Nanobody mutations against a YmaF family protein

A lysine stands beside a run of aromatic and methionine side chains on the strands of the target, a YmaF family protein from Caloranaerobacter. The binder is a nanobody, numbered sequentially along its chain rather than by an antibody scheme. All structures and binding effects here are computed estimates that experiments would have to confirm.

Target sequence: MYPFIRTHIHRYKGKTSYNKGHLHEFRGITSEPIPLWRGHVHFYKGYTTINKKHNHYYMGFTSGPVKVPGGHVHYINGRTSYNKGHSHKYVDKTSKQKYRY

Starting nanobody: QVQLQESGGGLVQAGGSLRLSCAASGTTLRIILAGWYRQAPGKEREFVAAITLTGQTVYADSVKGRFTISRDNAKNTVYLQMNSLKPEDTAVYYCAVDPDDRGDPEFKLYWGQGTQVTVSS

This is the structural model for those sequences.
């Protein structure tokens, strides 16, 4: 039996790496939890802001939960889609959990 | 409406293999996330595996090394190759998908009706 996990989401916002002389910003919320035997992960997806007349798509799974005072956070880490001949890296720490209530 | 058609379930001896398929239709949207869940009698539905459009995967610990999720984006179809099956893998297996982003901050999973997998000893 998997442990019960109260449904929740996390918010995130950040900046991509520089590449081709610019960066983009990104923000969003995660999916609800995907429970695993030893914690959970979240799926995330979105689009970056437009800069230099283009944007990028991104998606992935978070890290497992990282305990902090008052709850837990996750890390997102990945690379955006290619567009205009390049992509960007990103890494960010989410907010603490926001319960769906 | 996204429609999901699961296939490939059945009865198999322990140690055997099955390949489940889940074909998505009724949409032109890309499937951004697809996965498999399972539910054994008297138990809650549990996560098995998921794959993103870009090929990232996650597996439940109980199936790592034995199950492989894959996808064919041209056919909007997701597969679960199940090897070294055990009696505890007996369950109804459900496909679930999240289609292309519509700017909605909430994820919405569409679910199939399930396909029975029975592993005899």
């Amino acid at each position: 039996m998997y442990p019960f996990i109260r449904t929740h989401i996390h918010r995130y916002k950040g900046k991509t790496s520089y590449n081709k002389g610019h960066l983009h910003e990104f923000r969003g919320i995660t999916s609800e939890p995907i429970p695993l035997w030893r914690g959970h992960v979240h799926f995330y997806k979105g689009y970056t802001t437009i800069n230099k007349k283009h944007n990028h798509y991104y998606m992935g799974f978070t890290s497992g939960p990282v305990k902090v005072p008052g709850g837990h956070v996750h890390y997102i880490n990945g690379r955006t889609s290619y567009n205009k001949g390049h992509s960007h890296k990103y890494v960010d720490k989410t907010s603490k959990q926001k319960y769906r209530y | 409406q996204v429609q999901l058609q699961e296939s490939g379930g059945g009865l198999v001896q322990a140690g055997g293999s099955l390949r489940l398929s889940c074909a998505a239709s009724g949409t032109t949207l890309r499937i951004i996330l697809a996965g498999w869940y399972r539910q054994a009698p008297g138990k809650e539905r549990e996560f098995v595996a998921a794959i993103t459009l870009t090929g990232q995967t996650v597996y439940a610990d109980s199936v790592k090394g034995r199950f492989t999720i894959s996808r064919d984006n041209a056919k909007n179809t997701v597969y679960l190759q199940m090897n070294s099956l055990k009696p505890e893998d007996t369950a109804v297996y459900y496909c679930a998908v999240d289609p292309d982003d519509r700017g909605d901050p909430e994820f919405k999973l569409y679910w199939g009706q399930g396909t029975q997998v029975t592993v005899s000893s």

Initially, the binder's CDR2 covers target Met59 and Phe61, CDR1 lies against Phe43, and CDR3 pairs acidic side chains with Lys45 and Arg100. Each mutant is built on the running best and compared with it.

Mutant 1. Tryptophan in place of Val58 in CDR2 ranks far worse. The valine rests on target Leu36 and Phe61, whereas the mutant has no reliable pose, possibly because the indole is too large for that space.

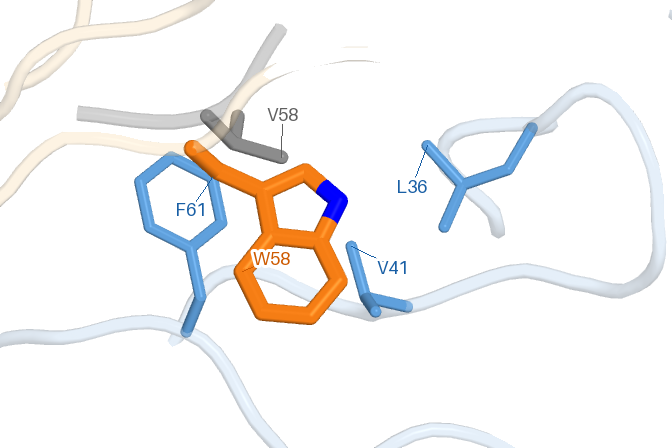
Tryptophan in place of Val58 near target Leu36, Val41 and Phe61, with the old side chain gray, the new one orange and target residues blue. Here and below, any dashes link polar atoms that lie close in one sampled model; the text follows the consensus of the predictions, so the two can differ.

Mutant 2. Histidine in place of Pro105 and methionine in place of Phe107, both in CDR3, are predicted to be neutral together. Histidine gains a hydrogen bond to the target's Lys45 backbone, while methionine gives up the phenylalanine's broad packing and only grazes Ser31. Gain and loss may cancel.

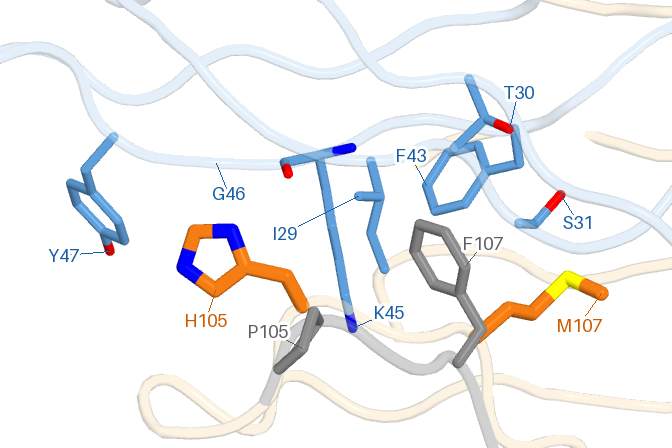
Histidine at 105 and methionine at 107, near target Ser31, Phe43 and Lys45.

Mutant 3. Valine in place of Asp100 in CDR3 ranks about the same. The aspartate only brushes target Tyr47 and the valine only brushes Lys45, so little seems at stake in this pose.

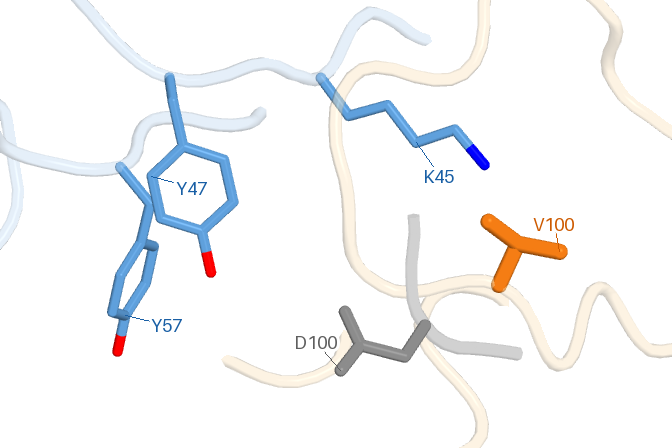
Valine in place of Asp100, near target Lys45, Tyr47 and Tyr57.

Mutant 4. Serine in place of Thr52 in CDR2, with arginine in place of Asp98 and leucine in place of Pro99 in CDR3, is predicted to weaken binding greatly. No dependable pose emerges. Thr52 packs against target Phe43, Met59 and Phe61, and Asp98 forms a salt bridge with Lys45. A lost methyl group or charge repulsion could be responsible.

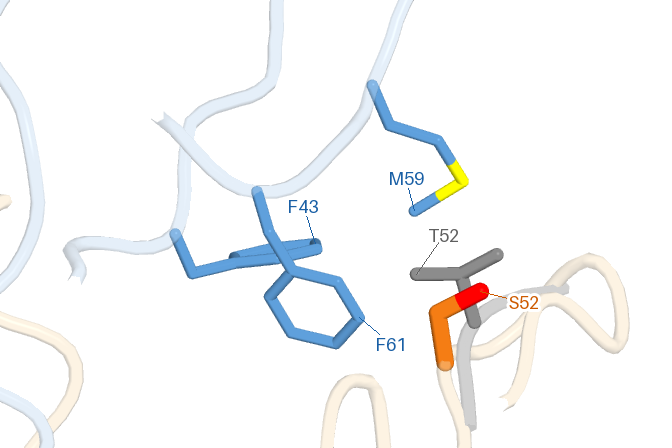
Serine in place of Thr52, near target Phe43, Met59 and Phe61.

Mutant 5. Isoleucine in place of Ala50, phenylalanine in place of Thr52 and leucine in place of Gln56 rank far worse. All three original CDR2 residues touch target Phe61, and Gln56 hydrogen-bonds to the Met59 backbone, which a leucine side chain cannot do. Crowding is also plausible, but the pose is too uncertain to tell.

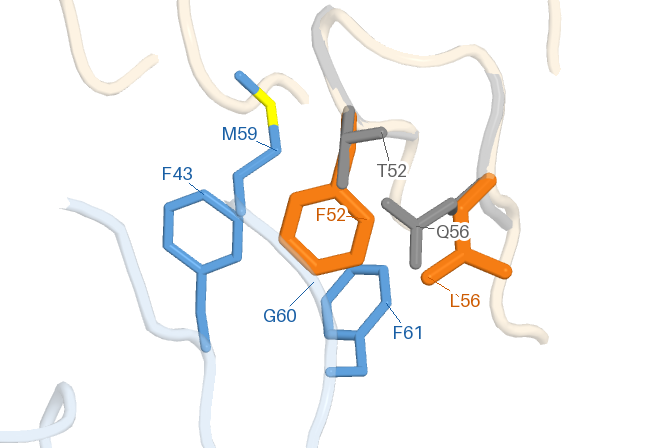
Phenylalanine at 52 and leucine at 56, laid onto the earlier pose near target Phe43, Met59 and Phe61.

Mutant 6. Leucine in place of Val58 and isoleucine in place of Phe107 are predicted to be beneficial. Leucine keeps target Leu36 and Phe61 and also reaches Ile34 and Val41, while isoleucine retains packing on Ser31, Phe43 and Lys45. Fuller hydrophobic filling at 58 is a likely reason, though neither mutation is isolated. This becomes the running best.

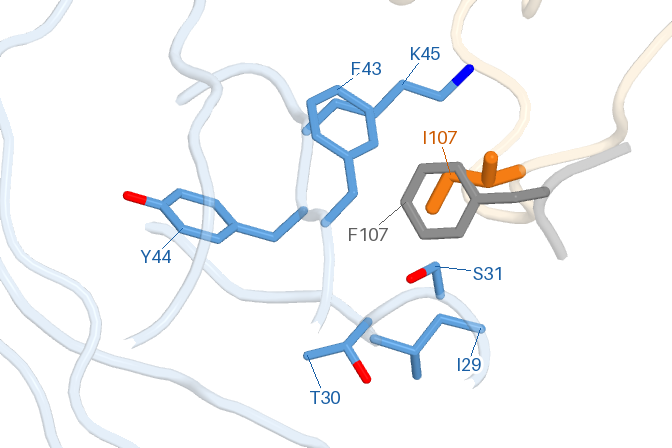
Isoleucine in place of Phe107, near target Ser31, Phe43 and Lys45.

Mutant 7. Tyrosine in place of Leu53 in CDR2 leaves the ranking essentially unchanged. Leucine touches target Tyr57 and Met59 and tyrosine only Met59, suggesting that the Tyr57 contact is dispensable.

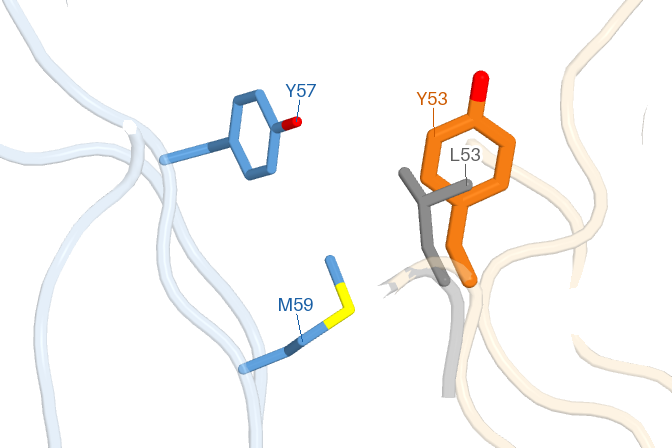
Tyrosine in place of Leu53, near target Tyr57 and Met59.

Mutant 8. Lysine in place of Asp100 is predicted to be deleterious. In the running best, this aspartate now hydrogen-bonds to target Tyr47. Lysine loses that bond, and binder Arg30 loses its own to the same tyrosine, which may explain why this mutation costs more than valine did earlier.

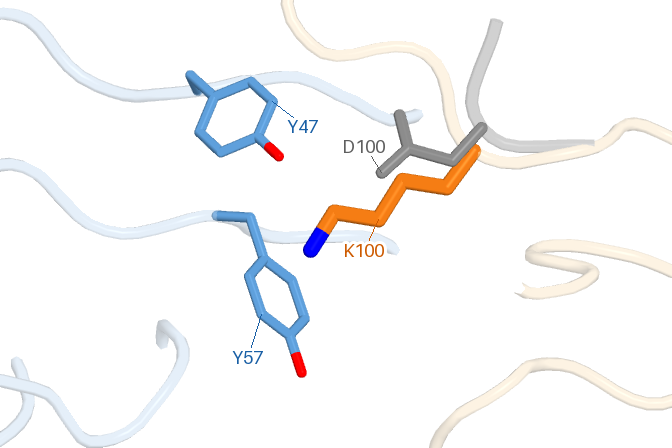
Lysine in place of Asp100, near target Tyr47 and Tyr57.

Mutant 9. Leucine in place of Gly55 in CDR2, asparagine in place of Asp98 and leucine in place of Pro99 rank better. Asn98 exchanges the salt bridge to target Lys45 for a hydrogen bond, and Leu99 adds another through its backbone, which may favor this arrangement of CDR3. Position 55 makes no lasting contact either way, and binder Leu58 slips off Val41. All three mutations carry forward, their separate effects unknown.

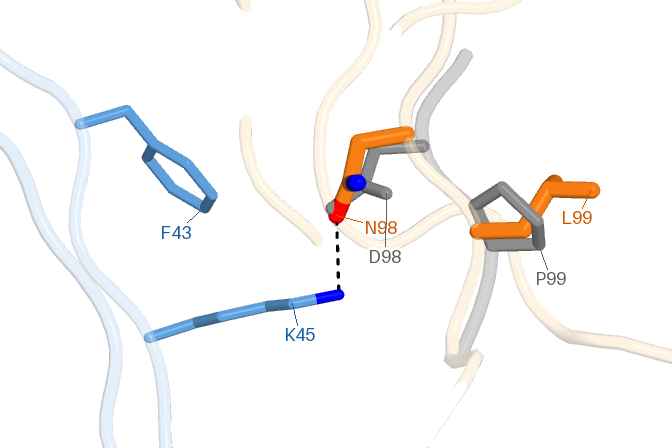
Asparagine at 98 and leucine at 99, near target Phe43 and Lys45.

Mutant 10. Phenylalanine in place of Leu33 in CDR1, phenylalanine in place of Leu58 and lysine in place of Arg102 in CDR3 rank far worse, with no trustworthy pose. The originals pack on target Phe43 and Phe61, on Ile34, Leu36 and Phe61, and on Tyr47, respectively. As in mutant 1, a ring at 58 may not fit.

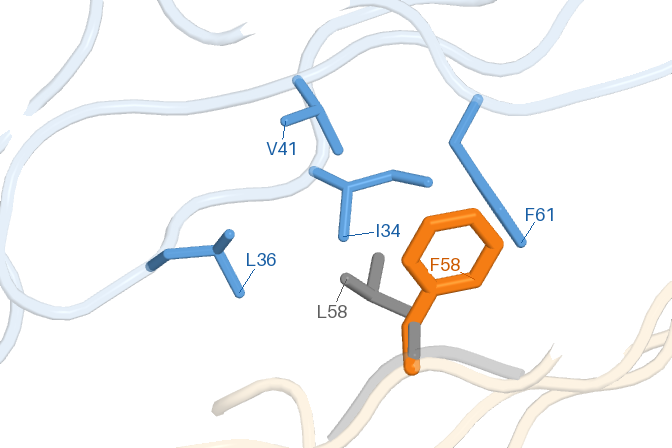
Phenylalanine in place of Leu58, laid onto the earlier pose near target Ile34, Leu36, Val41 and Phe61.

Mutant 11. Serine in place of Thr54 in CDR2 and glycine in place of Asn98 are predicted to be strongly deleterious. Serine still touches target Met59, but glycine loses the bond to Lys45. Binder Leu99 and Asp100 lose their hydrogen bonds too, and Leu58 leaves Ile34. The pattern suggests a loosened CDR3.

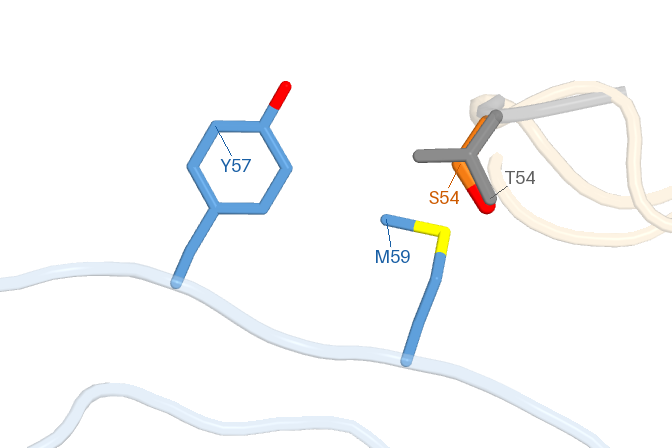
Serine in place of Thr54, near target Tyr57 and Met59.

Mutant 12. Leucine in place of Ile32 in CDR1, arginine in place of Leu99 and glycine in place of Asp100 rank far worse. Position 32 keeps target Lys45 but loses Phe43 and Met59, and the hydrogen bonds from binder residues 98 to 100 all disappear. Their loss probably outweighs Leu58 regaining target Val41.

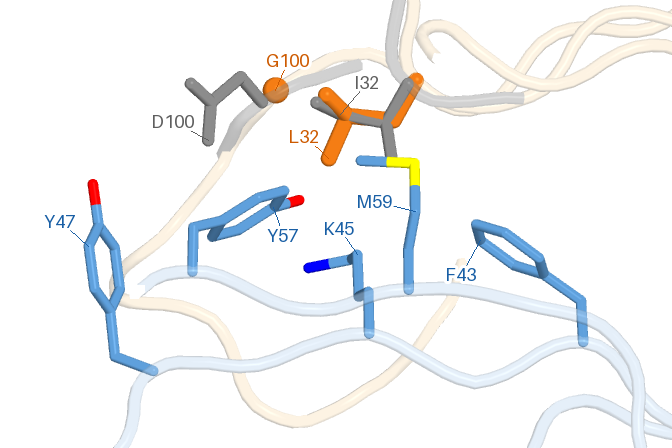
Leucine at 32 and glycine at 100, near target Phe43, Lys45, Tyr47 and Met59.

Mutant 13. Methionine in place of Leu33 and asparagine in place of Tyr59 in CDR2 make no clear difference to the ranking. Methionine keeps target Phe43 but not Phe61, while the binder's framework Phe47 picks up Pro35. Binder position 59 only skims target Leu36 with either side chain.

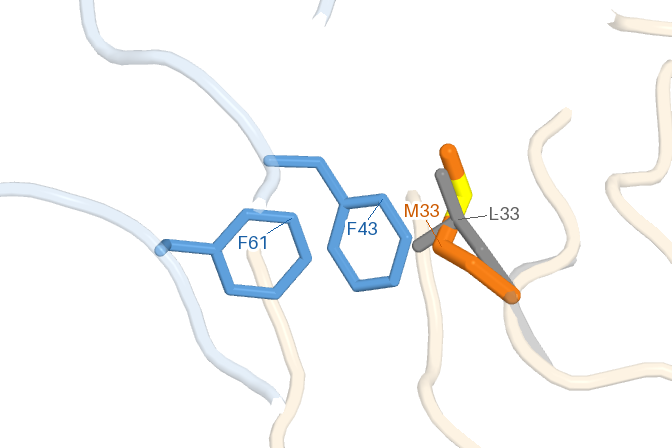
Methionine in place of Leu33, near target Phe43 and Phe61.

Mutant 14. Phenylalanine in place of Leu33, this time alone, is predicted to be neutral. It keeps target Phe43 and Phe61 and adds Ile34, without evident benefit. This tolerance points to position 58 or 102, or the combination, as the trouble in mutant 10.

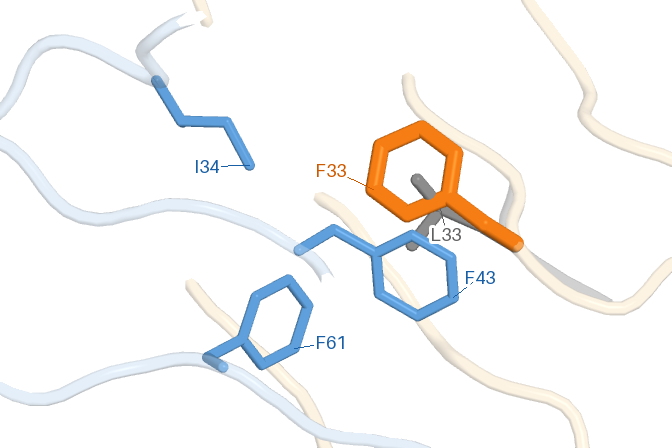
Phenylalanine in place of Leu33, near target Ile34, Phe43 and Phe61.

Mutant 15. Aspartate in place of Ile32 is predicted to strengthen binding. It gives up target Phe43 but still packs on Lys45 and Met59, and it forms a salt bridge with Lys45. Elsewhere, binder Leu53 gains Tyr57 and Ile107 leaves Lys45. The charge pairing is the likely gain, and Asp32 joins the running best.

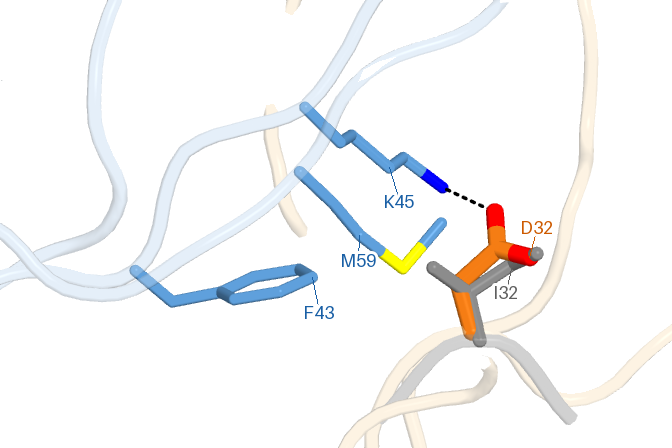
Aspartate in place of Ile32, near target Phe43, Lys45 and Met59.

Mutant 16. Proline in place of Thr54 ranks about level. Both touch target Met59, so the hydroxyl appears unnecessary, and binder Gln56 loses its packing on Phe61 at no apparent cost.

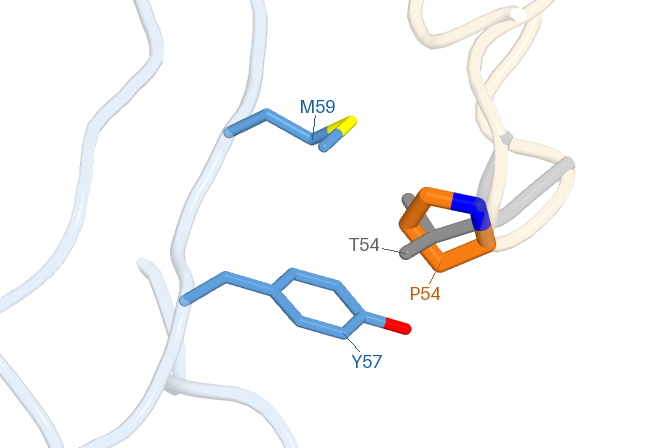
Proline in place of Thr54, near target Tyr57 and Met59.

Mutant 17. Methionine in place of Asp101 in CDR3 is predicted to be neutral. Neither does more than graze target Lys45, so this acid seems too peripheral to matter.

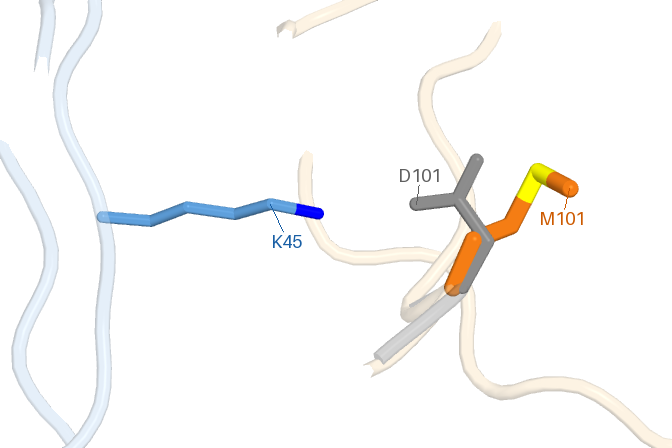
Methionine in place of Asp101, near target Lys45.

Mutant 18. Serine in place of Arg102 ranks about the same. The arginine both packs against and hydrogen-bonds to target Tyr47, and serine does neither. The contacts do not explain why this loss is tolerated.

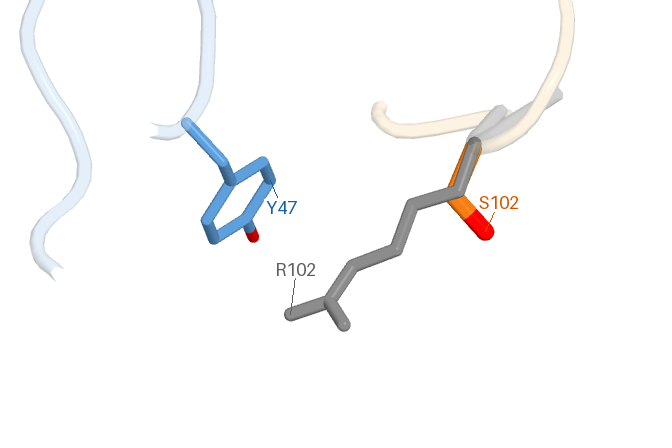
Serine in place of Arg102, near target Tyr47.

The best design overall is mutant 15, which carries Asp32, Leu55, Leu58, Asn98, Leu99 and Ile107. It ranks far better than the starting nanobody, and its interface is predicted with confidence.

Final nanobody: QVQLQESGGGLVQAGGSLRLSCAASGTTLRIDLAGWYRQAPGKEREFVAAITLTLQTLYADSVKGRFTISRDNAKNTVYLQMNSLKPEDTAVYYCAVNLDDRGDPEIKLYWGQGTQVTVSS

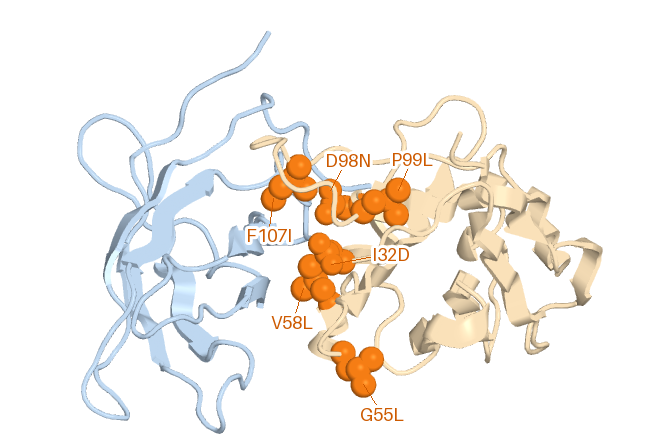
The whole final complex, with the target pale blue, the binder pale orange and side chains that differ from the start as orange spheres.

The predictions favor polar partners around target Lys45: an acid at binder position 32, and hydrogen bonds from Asn98 and the backbone at 99. Target Tyr47 appears best served by keeping binder Asp100 and Arg30, while Arg102 is replaceable.

On the hydrophobic side, the favored design has leucine at 58 against target Ile34, Leu36, Val41 and Phe61, and isoleucine at 107 against Phe43. It keeps compact Ala50 and Thr52 over Phe61, and the bond from Gln56 to the Met59 backbone. Binder position 33 accepts several hydrophobic side chains, and 53, 54, 59 and 101 tolerate some change.

The predictions argue against tryptophan at 58 and lysine at 100. On weaker evidence from combined mutations, they also discourage phenylalanine at 58, bulkier residues at 50 and 52, and arginine or glycine within positions 98 to 100.